Designing a minibinder for an AbiEi antitoxin domain protein

A tryptophan offers its broad, flat ring from a helix of our target, an AbiEi antitoxin C-terminal domain-containing protein from Nocardia. Around it lies a mix of hydrophobic and polar side chains, the site for a 65-residue minibinder.

Target sequence: MKPGLAQVRDKQFGVFTGWQVLCEYSRAEMREQIDRGVWVRVFRGVYREADSPPTARLRLEAARLFLGVPALVAAYGTAAQLHGFPVRADHVTHVLGAHPARYARLIVHADPIDARALETIQGAVVTGAARTAVDVARTASRAEGLAVIEAAMREGVSHTALVVEWDAQRGRRGRGQADELIDAARAGAVCNPADGSGRPRAACAGGAHRARRSSVSANGSR

Starting binder: MSILFSEELAKSLLKKLLAAGKDPSSVEDVKKFFIENPGYDPDHPKMKNYGTAEEHVKIFKKLAQ

Co-folded model of the target and the binder:
């Protein structure tokens, strides 16, 4: 790959546009690389090298370039992947935008954007951990939704933060499922002796277990 | 805009423009270059992400230092 395109590829998380190619390559050279399968299309006018795995970050940057916008907000399964939550590998990229749109491998959701509930991960704007967990819990399978809520809680998202975010989702499809999964994840967390109990637990070794949030007295490291 | 933040890519584009006999300091010549290759008007509202002809002239001027 020619040096200018390689620099752009590396800055764009493994993707580059046909316009960027044509700054260094002829049309015939570009066509040859595509015909040989050395470069593969991610979206119309956006390419990756075949050897570059289409990670969530790569696909998000490809979506940004395809839509021609300065920034995108990753959402749902795409946001969950960026947070490191356990979701299935998905070929569809999910983002937020002003106008809903559906493409073969890209969905633009017209959900409200609360700037206070956004995070930055690897230079990408992403729905925050609580919002992401609730969004997945509303729309994914019950098993996947529960796994994502539990992963968010292990990363430090409180039950209160999940409930606040769930309350902000009034009238959204799947809100009832998200409520049930948040409750189920809390019940599972209570069964782990993290709060105030001196009793040993079957799945948890250790002595004094306290709520992570209140009156925790950590003393054993075994 | 993002296309021309790479110095190497901008250098390659400048070489193509000079090889086509265009003046990199002329907004009109830069516009004609893009209309001929790859075939769009850089000042068209839908092309805002690729930079205007004036923005390219500024980058080419910087590269000539």
């Amino acid at each position: 790959m020619k040096p200018g395109l390689a620099q752009v590829r590396d800055k764009q998380f493994g993707v580059f546009t046909g316009w960027q190619v044509l700054c260094e390559y002829s049309r015939a050279e570009m066509r040859e690389q595509i015909d040989r399968g050395v470069w593969v299309r991610v979206f119309r006018g956006v390419y990756r090298e075949a050897d570059s795995p289409p990670t969530a970050r790569l696909r998000l940057e490809a979506a940004r370039l395809f839509l021609g916008v300065p920034a995108l907000v990753a959402a749902y399964g795409t946001a969950a992947q960026l947070h490191g939550f356990p979701v299935r590998a998905d070929h569809v990229t999910h983002v937020l935008g002003a106008h809903p749109a559906r493409y073969a491998r890209l969905i633009v959701h017209a959900d409200p954007i609360d700037a206070r509930a956004l995070e930055t991960i690897q230079g990408a704007v992403v729905t925050g951990a609580a919002r992401t967990a609730v969004d997945v819990a509303r729309t994914a399978s019950r098993a996947e939704g529960l796994a994502v809520i539990e992963a968010a809680m292990r990363e430090g998202v409180s039950h209160t933060a999940l409930v606040v975010e769930w309350d902000a989702q009034r009238g959204r499809r799947g809100r009832g499922q998200a409520d049930e999964l948040i409750d189920a994840a809390r019940a599972g967390a209570v069964c782990n002796p993290a709060d105030g109990s001196g009793r040993p637990r079957a799945a948890c070794a250790g002595g004094a277990h306290r709520a992570r949030r209140s009156s925790v007295s950590a003393n054993g490291s075994r | 805009m993002s296309i021309l933040f790479s110095e190497e890519l901008a250098k390659s584009l400048l070489k193509k423009l000079l090889a086509a006999g265009k003046d990199p300091s002329s907004v009109e010549d830069v516009k004609k270059f893009f209309i001929e290759n790859p075939g769009y008007d850089p000042d068209h509202p839908k092309m805002k992400n690729y930079g205007t002809a004036e923005e390219h002239v500024k980058i080419f001027k910087k590269l000539a230092q």

All structures here are predictions, and every change in binding is computed from them rather than measured.

In the starting design, binder residues P38, Y40 and Y50 rest against that tryptophan, W19. On the binder's first helix, L9 nestles among target residues G4, V8, Q20, C23 and E24, while S12 and K16 supply hydrogen bonds. Each mutant is made from the current lead, the best design so far, and compared with it.

Mutant 1. S12H is expected to be a weaker binder than the start. The binder's serine sits against target E24 and hydrogen-bonds to it, whereas the histidine version has no reliably predicted pose. The ring may be too bulky for so close an approach. S12 stays.

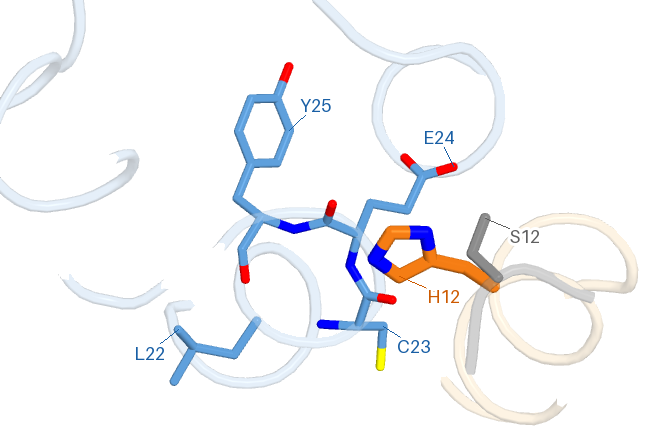
S12H overlaid on the earlier pose near target L22, C23, E24 and Y25, with the old side chain gray, the new one orange and target residues blue. Here and below, any dashes link polar atoms that lie close in one sampled model; the text goes by what most predictions agree on, which may be fewer bonds.

Mutant 2. I3E gives a predicted loss and is dropped. This binder loop isoleucine only grazes target W19, Q20 and C23, yet with glutamate the binder cannot be placed with confidence. A negative charge may be unwelcome here, though such faint contacts explain little.

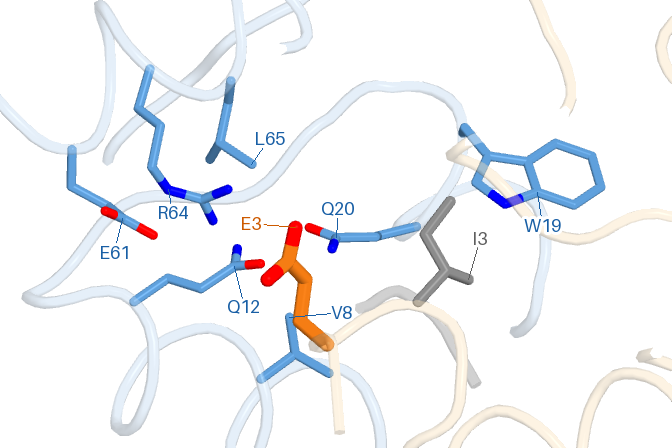
I3E overlaid on the earlier pose, with target residues including W19, Q20, E61 and R64.

Mutant 3. With S12A, the prediction is weaker binding, so the starting design remains the current lead. Alanine lacks the hydroxyl that bonded to target E24, and no dependable pose emerges. Taken with the histidine result, this suggests that serine suits the spot by being both small and polar.

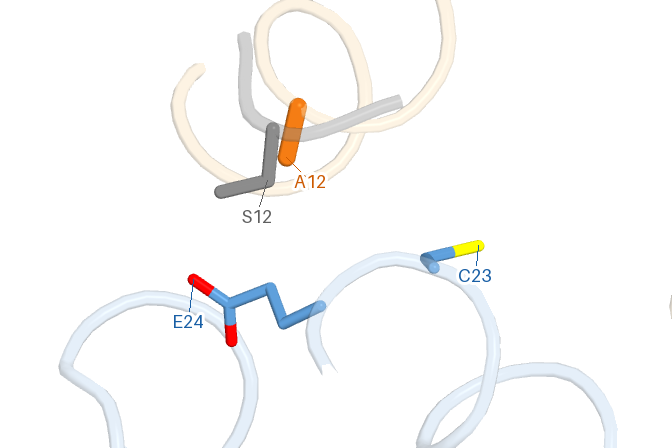
S12A beside target C23 and E24.

Mutant 4. S6Y comes out as a predicted loss and is set aside. The binder's loop serine hydrogen-bonds to target Q7, and the mutant's placement is uncertain. Tyrosine also has a hydroxyl, but carries it on a large ring, probably too far out to do the same job.

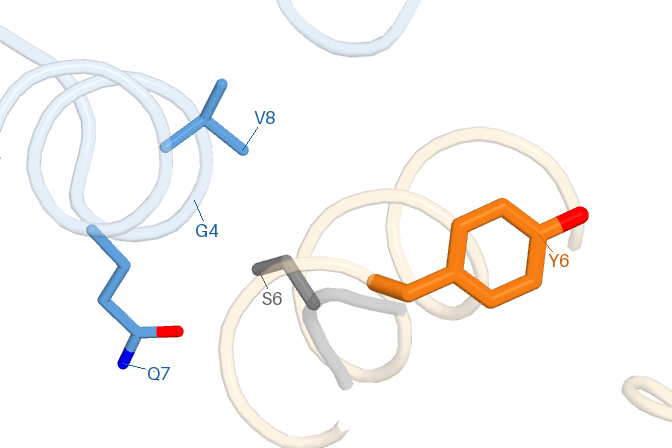
S6Y overlaid on the earlier pose near target G4, Q7 and V8.

Mutant 5. K16M is expected to bind more weakly, so lysine stays. Binder K16 lies along target C23 and hydrogen-bonds to the backbone of L22 and Y25, where a target helix ends. Exposed carbonyls at a helix end suit a positive amine. Methionine has none, which may explain why no convincing pose is found.

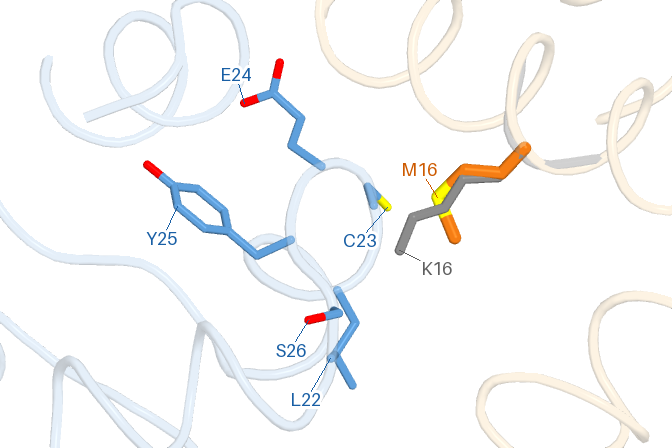
K16M overlaid on the earlier pose along target L22 through S26.

Mutant 6. Y40H brings a predicted gain and becomes the current lead. Both tyrosine and histidine lean on target W19 from this binder loop. The smaller ring may fit the tryptophan more comfortably, but the contacts alone do not explain the difference.

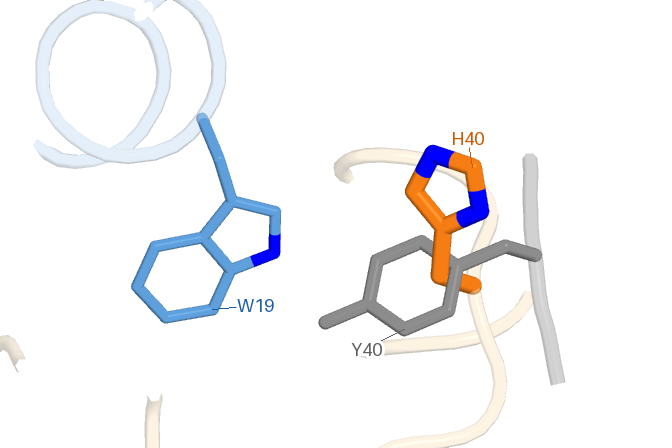
Y40H beside target W19.

Mutant 7. P38F/N49L is expected to be a much stronger binder, and both mutations are carried forward. In the lead going in, P38 on the binder's second helix rests on target L22; phenylalanine reaches both L22 and W19. The backbone hydrogen bond to target R27 shifts from binder position 38 to N37. In the following loop, L49 settles against target G68, where asparagine only brushed G68 and V69, and elsewhere binder S6 now nestles against target Q7. Burying more hydrophobic surface plausibly helps, though neither mutation can be credited alone.

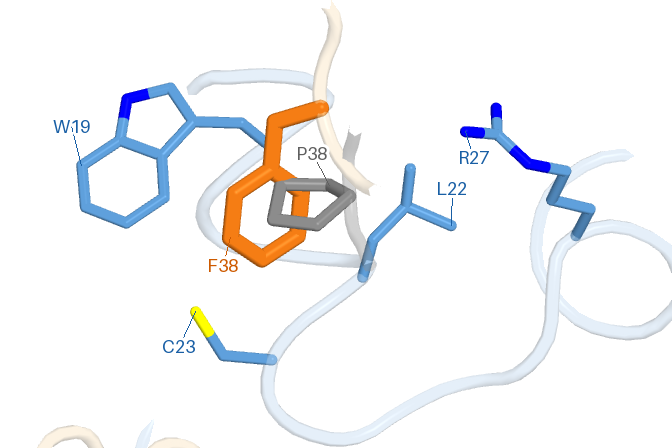
P38F with target W19, L22, C23 and R27.

Mutant 8. E8D/L9K produces a large predicted loss, and neither mutation is kept. Binder E8 lay against target Q7 and L9 filled the patch around V8 and C23; the mutant has no trustworthy pose. Putting a charge where leucine was tucked away is a likely cost, but the shorter aspartate could also contribute.

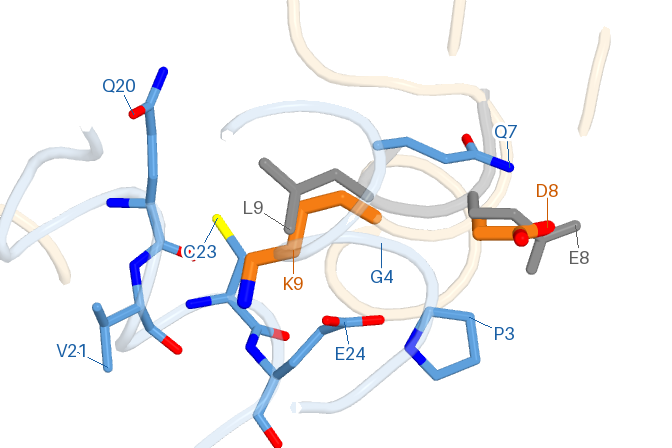
E8D/L9K overlaid on the earlier pose, with target residues including G4, Q7, Q20, C23 and E24.

Mutant 9. L9M is expected to be a far weaker binder and is discarded. Methionine still meets target G4, V8, Q20 and C23, but loses E24. The hydrogen bonds from binder S6 to target Q7 and from binder S12 to target E24 also go, as does binder E8's contact with Q7. Hydrophobicity alone seems insufficient: leucine's branched shape may help seat the helix.

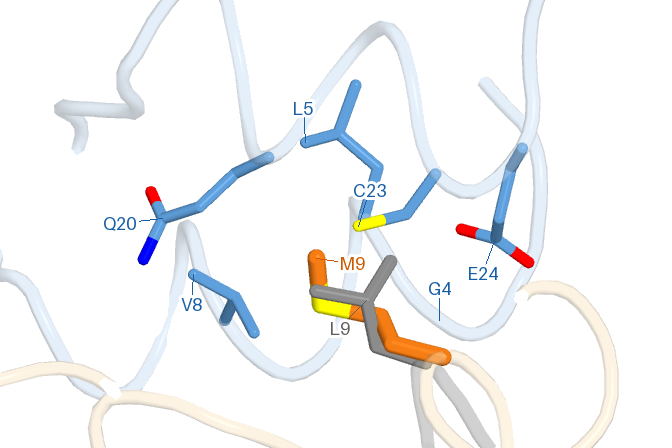
L9M among target G4, L5, V8, Q20, C23 and E24.

Mutant 10. For L9I, the predicted loss is large, and leucine stays. Isoleucine keeps target G4, V8, C23 and E24 but misses Q20. Binder E8 picks up target G4, while binder S12 no longer sits snugly against E24 and K16 loses its bond to the target's Y25 backbone. Isoleucine has the same atoms as leucine but branches nearer the backbone, so exact shape appears to matter.

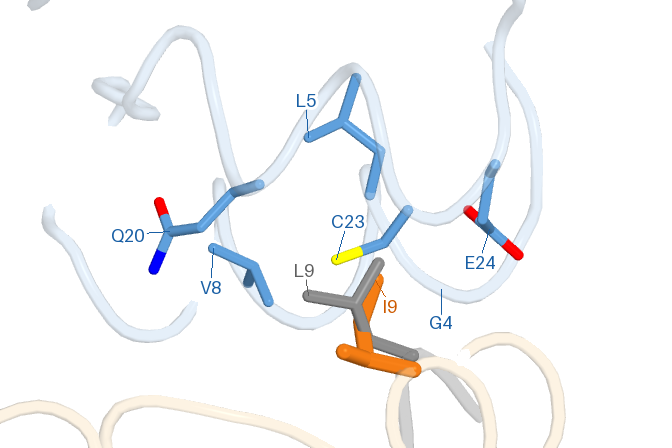
L9I among target G4, L5, V8, Q20, C23 and E24.

Mutant 11. S6R weakens predicted binding and is not kept. In the current lead, binder S6 hydrogen-bonds to target Q7 and the backbone of G4. Arginine instead reaches target V8 and Q12, bonding to Q12 but bringing its positive charge near target R64. Repulsion may add to the cost, and the results for tyrosine and arginine both suggest that a small side chain fits better.

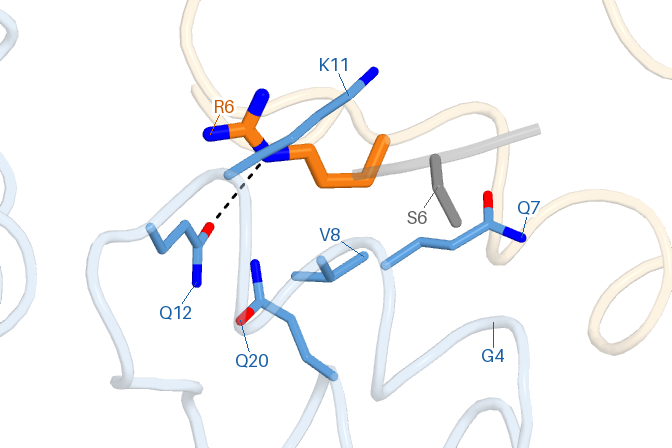
S6R with target G4, Q7, V8, K11, Q12 and Q20.

Mutant 12. N37H is expected to be a stronger binder and takes over as the current lead. Histidine retains the backbone hydrogen bond to target R27 and adds a bond to the backbone of target L22. Binder F5 now touches target Q20 and C23, and binder K46 reaches W19, although S6 and E8 let go of target Q7. Engaging L22, together with the added packing, may outweigh those losses.

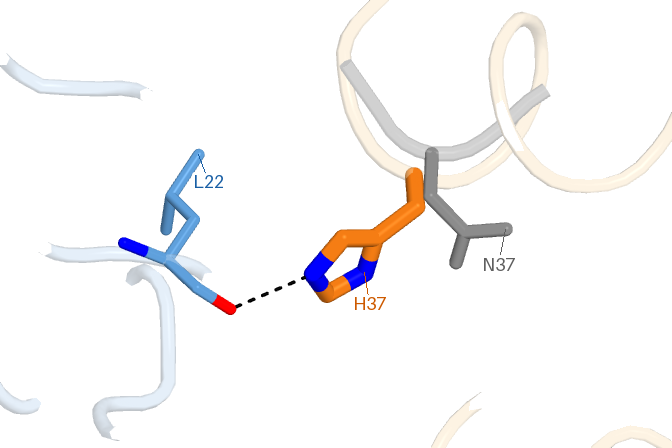
N37H beside target L22.

Mutant 13. A large predicted loss follows from M47F/L49N, so the current lead stands. Binder M47 lay against target W19, but phenylalanine finds no lasting contact. Binder L49 covered target G68, V69 and P70, while asparagine offers only a hydrogen bond to the G68 backbone. Further away, binder L4 loses target Q20 and L65, and F5 loses C23, despite new contacts from binder I3, S6 and E8. Both mutations remove hydrophobic packing, and their shares cannot be separated.

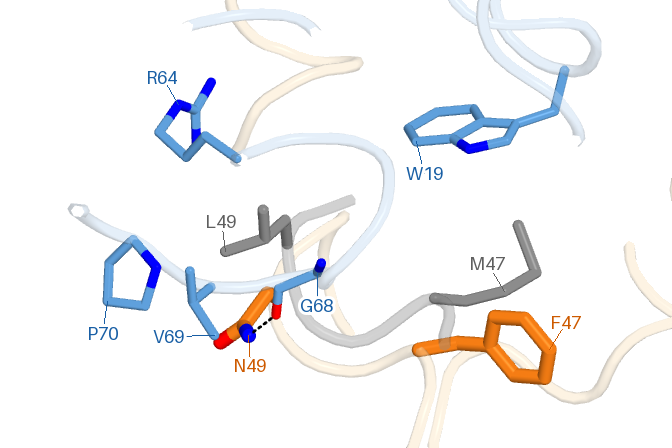
M47F/L49N with target W19, R64, G68, V69 and P70.

Mutant 14. I3P yields a predicted gain and joins the current lead. Neither isoleucine nor proline holds a consistent contact with the target here, so the interface offers no direct explanation. Proline restricts backbone motion and might steady this binder loop.

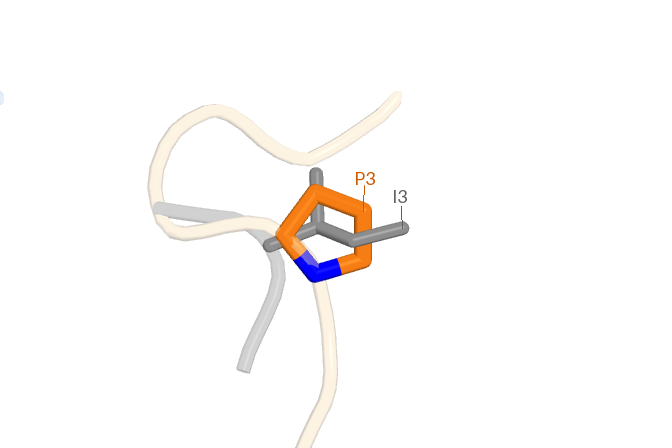
I3P on the binder, with no target residue near enough to be drawn.

Mutant 15. H37L leaves predicted binding essentially unchanged, and histidine is retained. Leucine keeps the backbone bond to target R27 and trades the hydrogen bond to L22 for packing against it. Binder K16 gains bonds to the target's L22 and Y25 backbone while leaving E24, and binder E8 meets target G4. Reaching L22 may matter more than the chemistry used to do it.

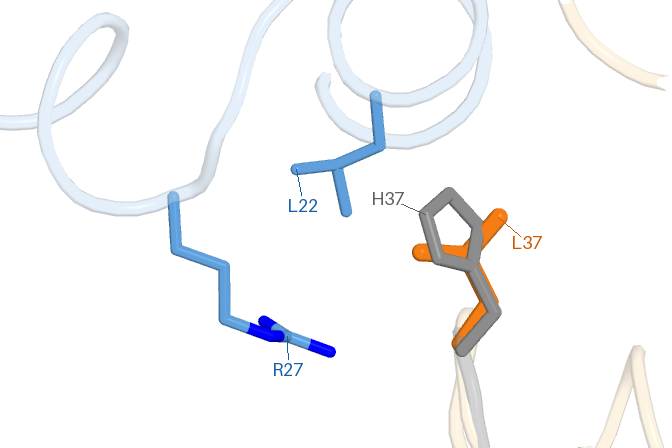
H37L beside target L22 and R27.

Mutant 16. Y50F is expected to be a weaker binder, so tyrosine stays. Either ring lies against target T17, W19 and Q20, but phenylalanine cannot hydrogen-bond to T17. Binder L49 also slips off target P70, and added contacts from binder E8 and S12 do not compensate. The missing hydroxyl bond is the simplest explanation.

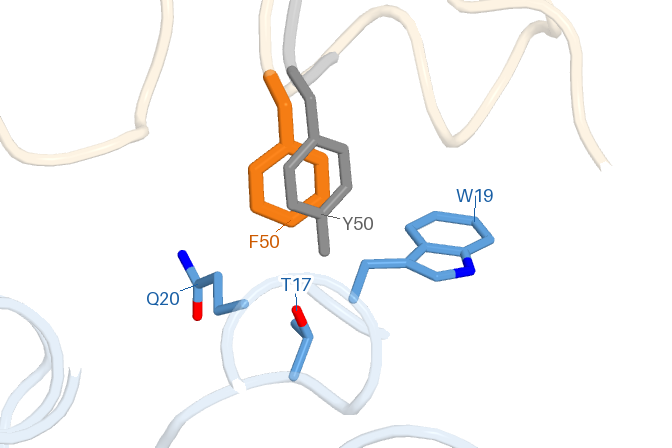
Y50F with target T17, W19 and Q20.

Mutant 17. M47Y registers a predicted loss and is dropped. Tyrosine gives up methionine's contact with target W19 and finds no stable replacement. Binder K46 also leaves W19 and F5 leaves target Q20 and C23, although binder F34 reaches W19 and E8 and S12 gain contacts. As with phenylalanine, a rigid ring may be unable to follow methionine's flexible path to the tryptophan.

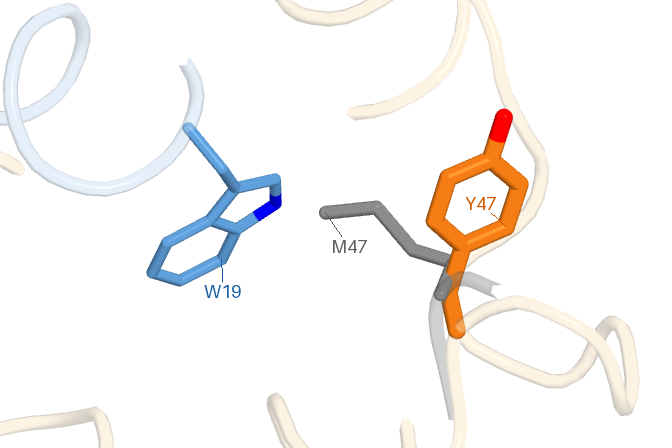
M47Y beside target W19.

The best design overall is mutant 14, which carries I3P/N37H/P38F/Y40H/N49L. Its interface is predicted with confidence, and it is expected to be a much stronger binder than the start.

Final binder: MSPLFSEELAKSLLKKLLAAGKDPSSVEDVKKFFIEHFGHDPDHPKMKLYGTAEEHVKIFKKLAQ

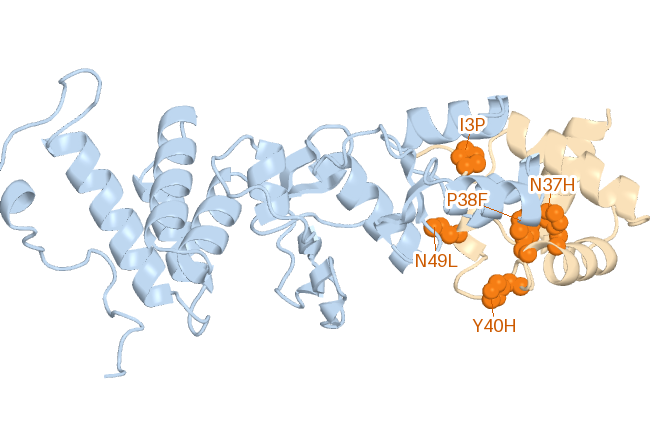
The whole final complex, with the target pale blue, the binder pale orange and side chains that differ from the start as orange spheres.

For this target, the predictions favor surrounding W19 with well-fitted side chains, here the binder's F38, H40, K46, M47 and Y50. They prefer histidine to tyrosine at 40, flexible methionine to an aromatic ring at 47, and a ring at 50 whose hydroxyl can bond to target T17. Hydrophobic F38 and L49, favored as a pair, extend coverage to target L22 and the loop from G68 to P70. Binder position 37 can reach L22 with either histidine or leucine while its backbone bonds to target R27.

On the binder's first helix, the predictions strongly favor leucine at 9, along with small, polar serine at 12 and lysine at 16. In the preceding loop they favor serine at 6 and proline at 3, even though neither holds a steady target contact in the final model. The changes they discourage are bulk at 6 or 12, negative charge at 3, removing the polar tips at 12, 16 or 50, and replacing L9 with even a close hydrophobic relative.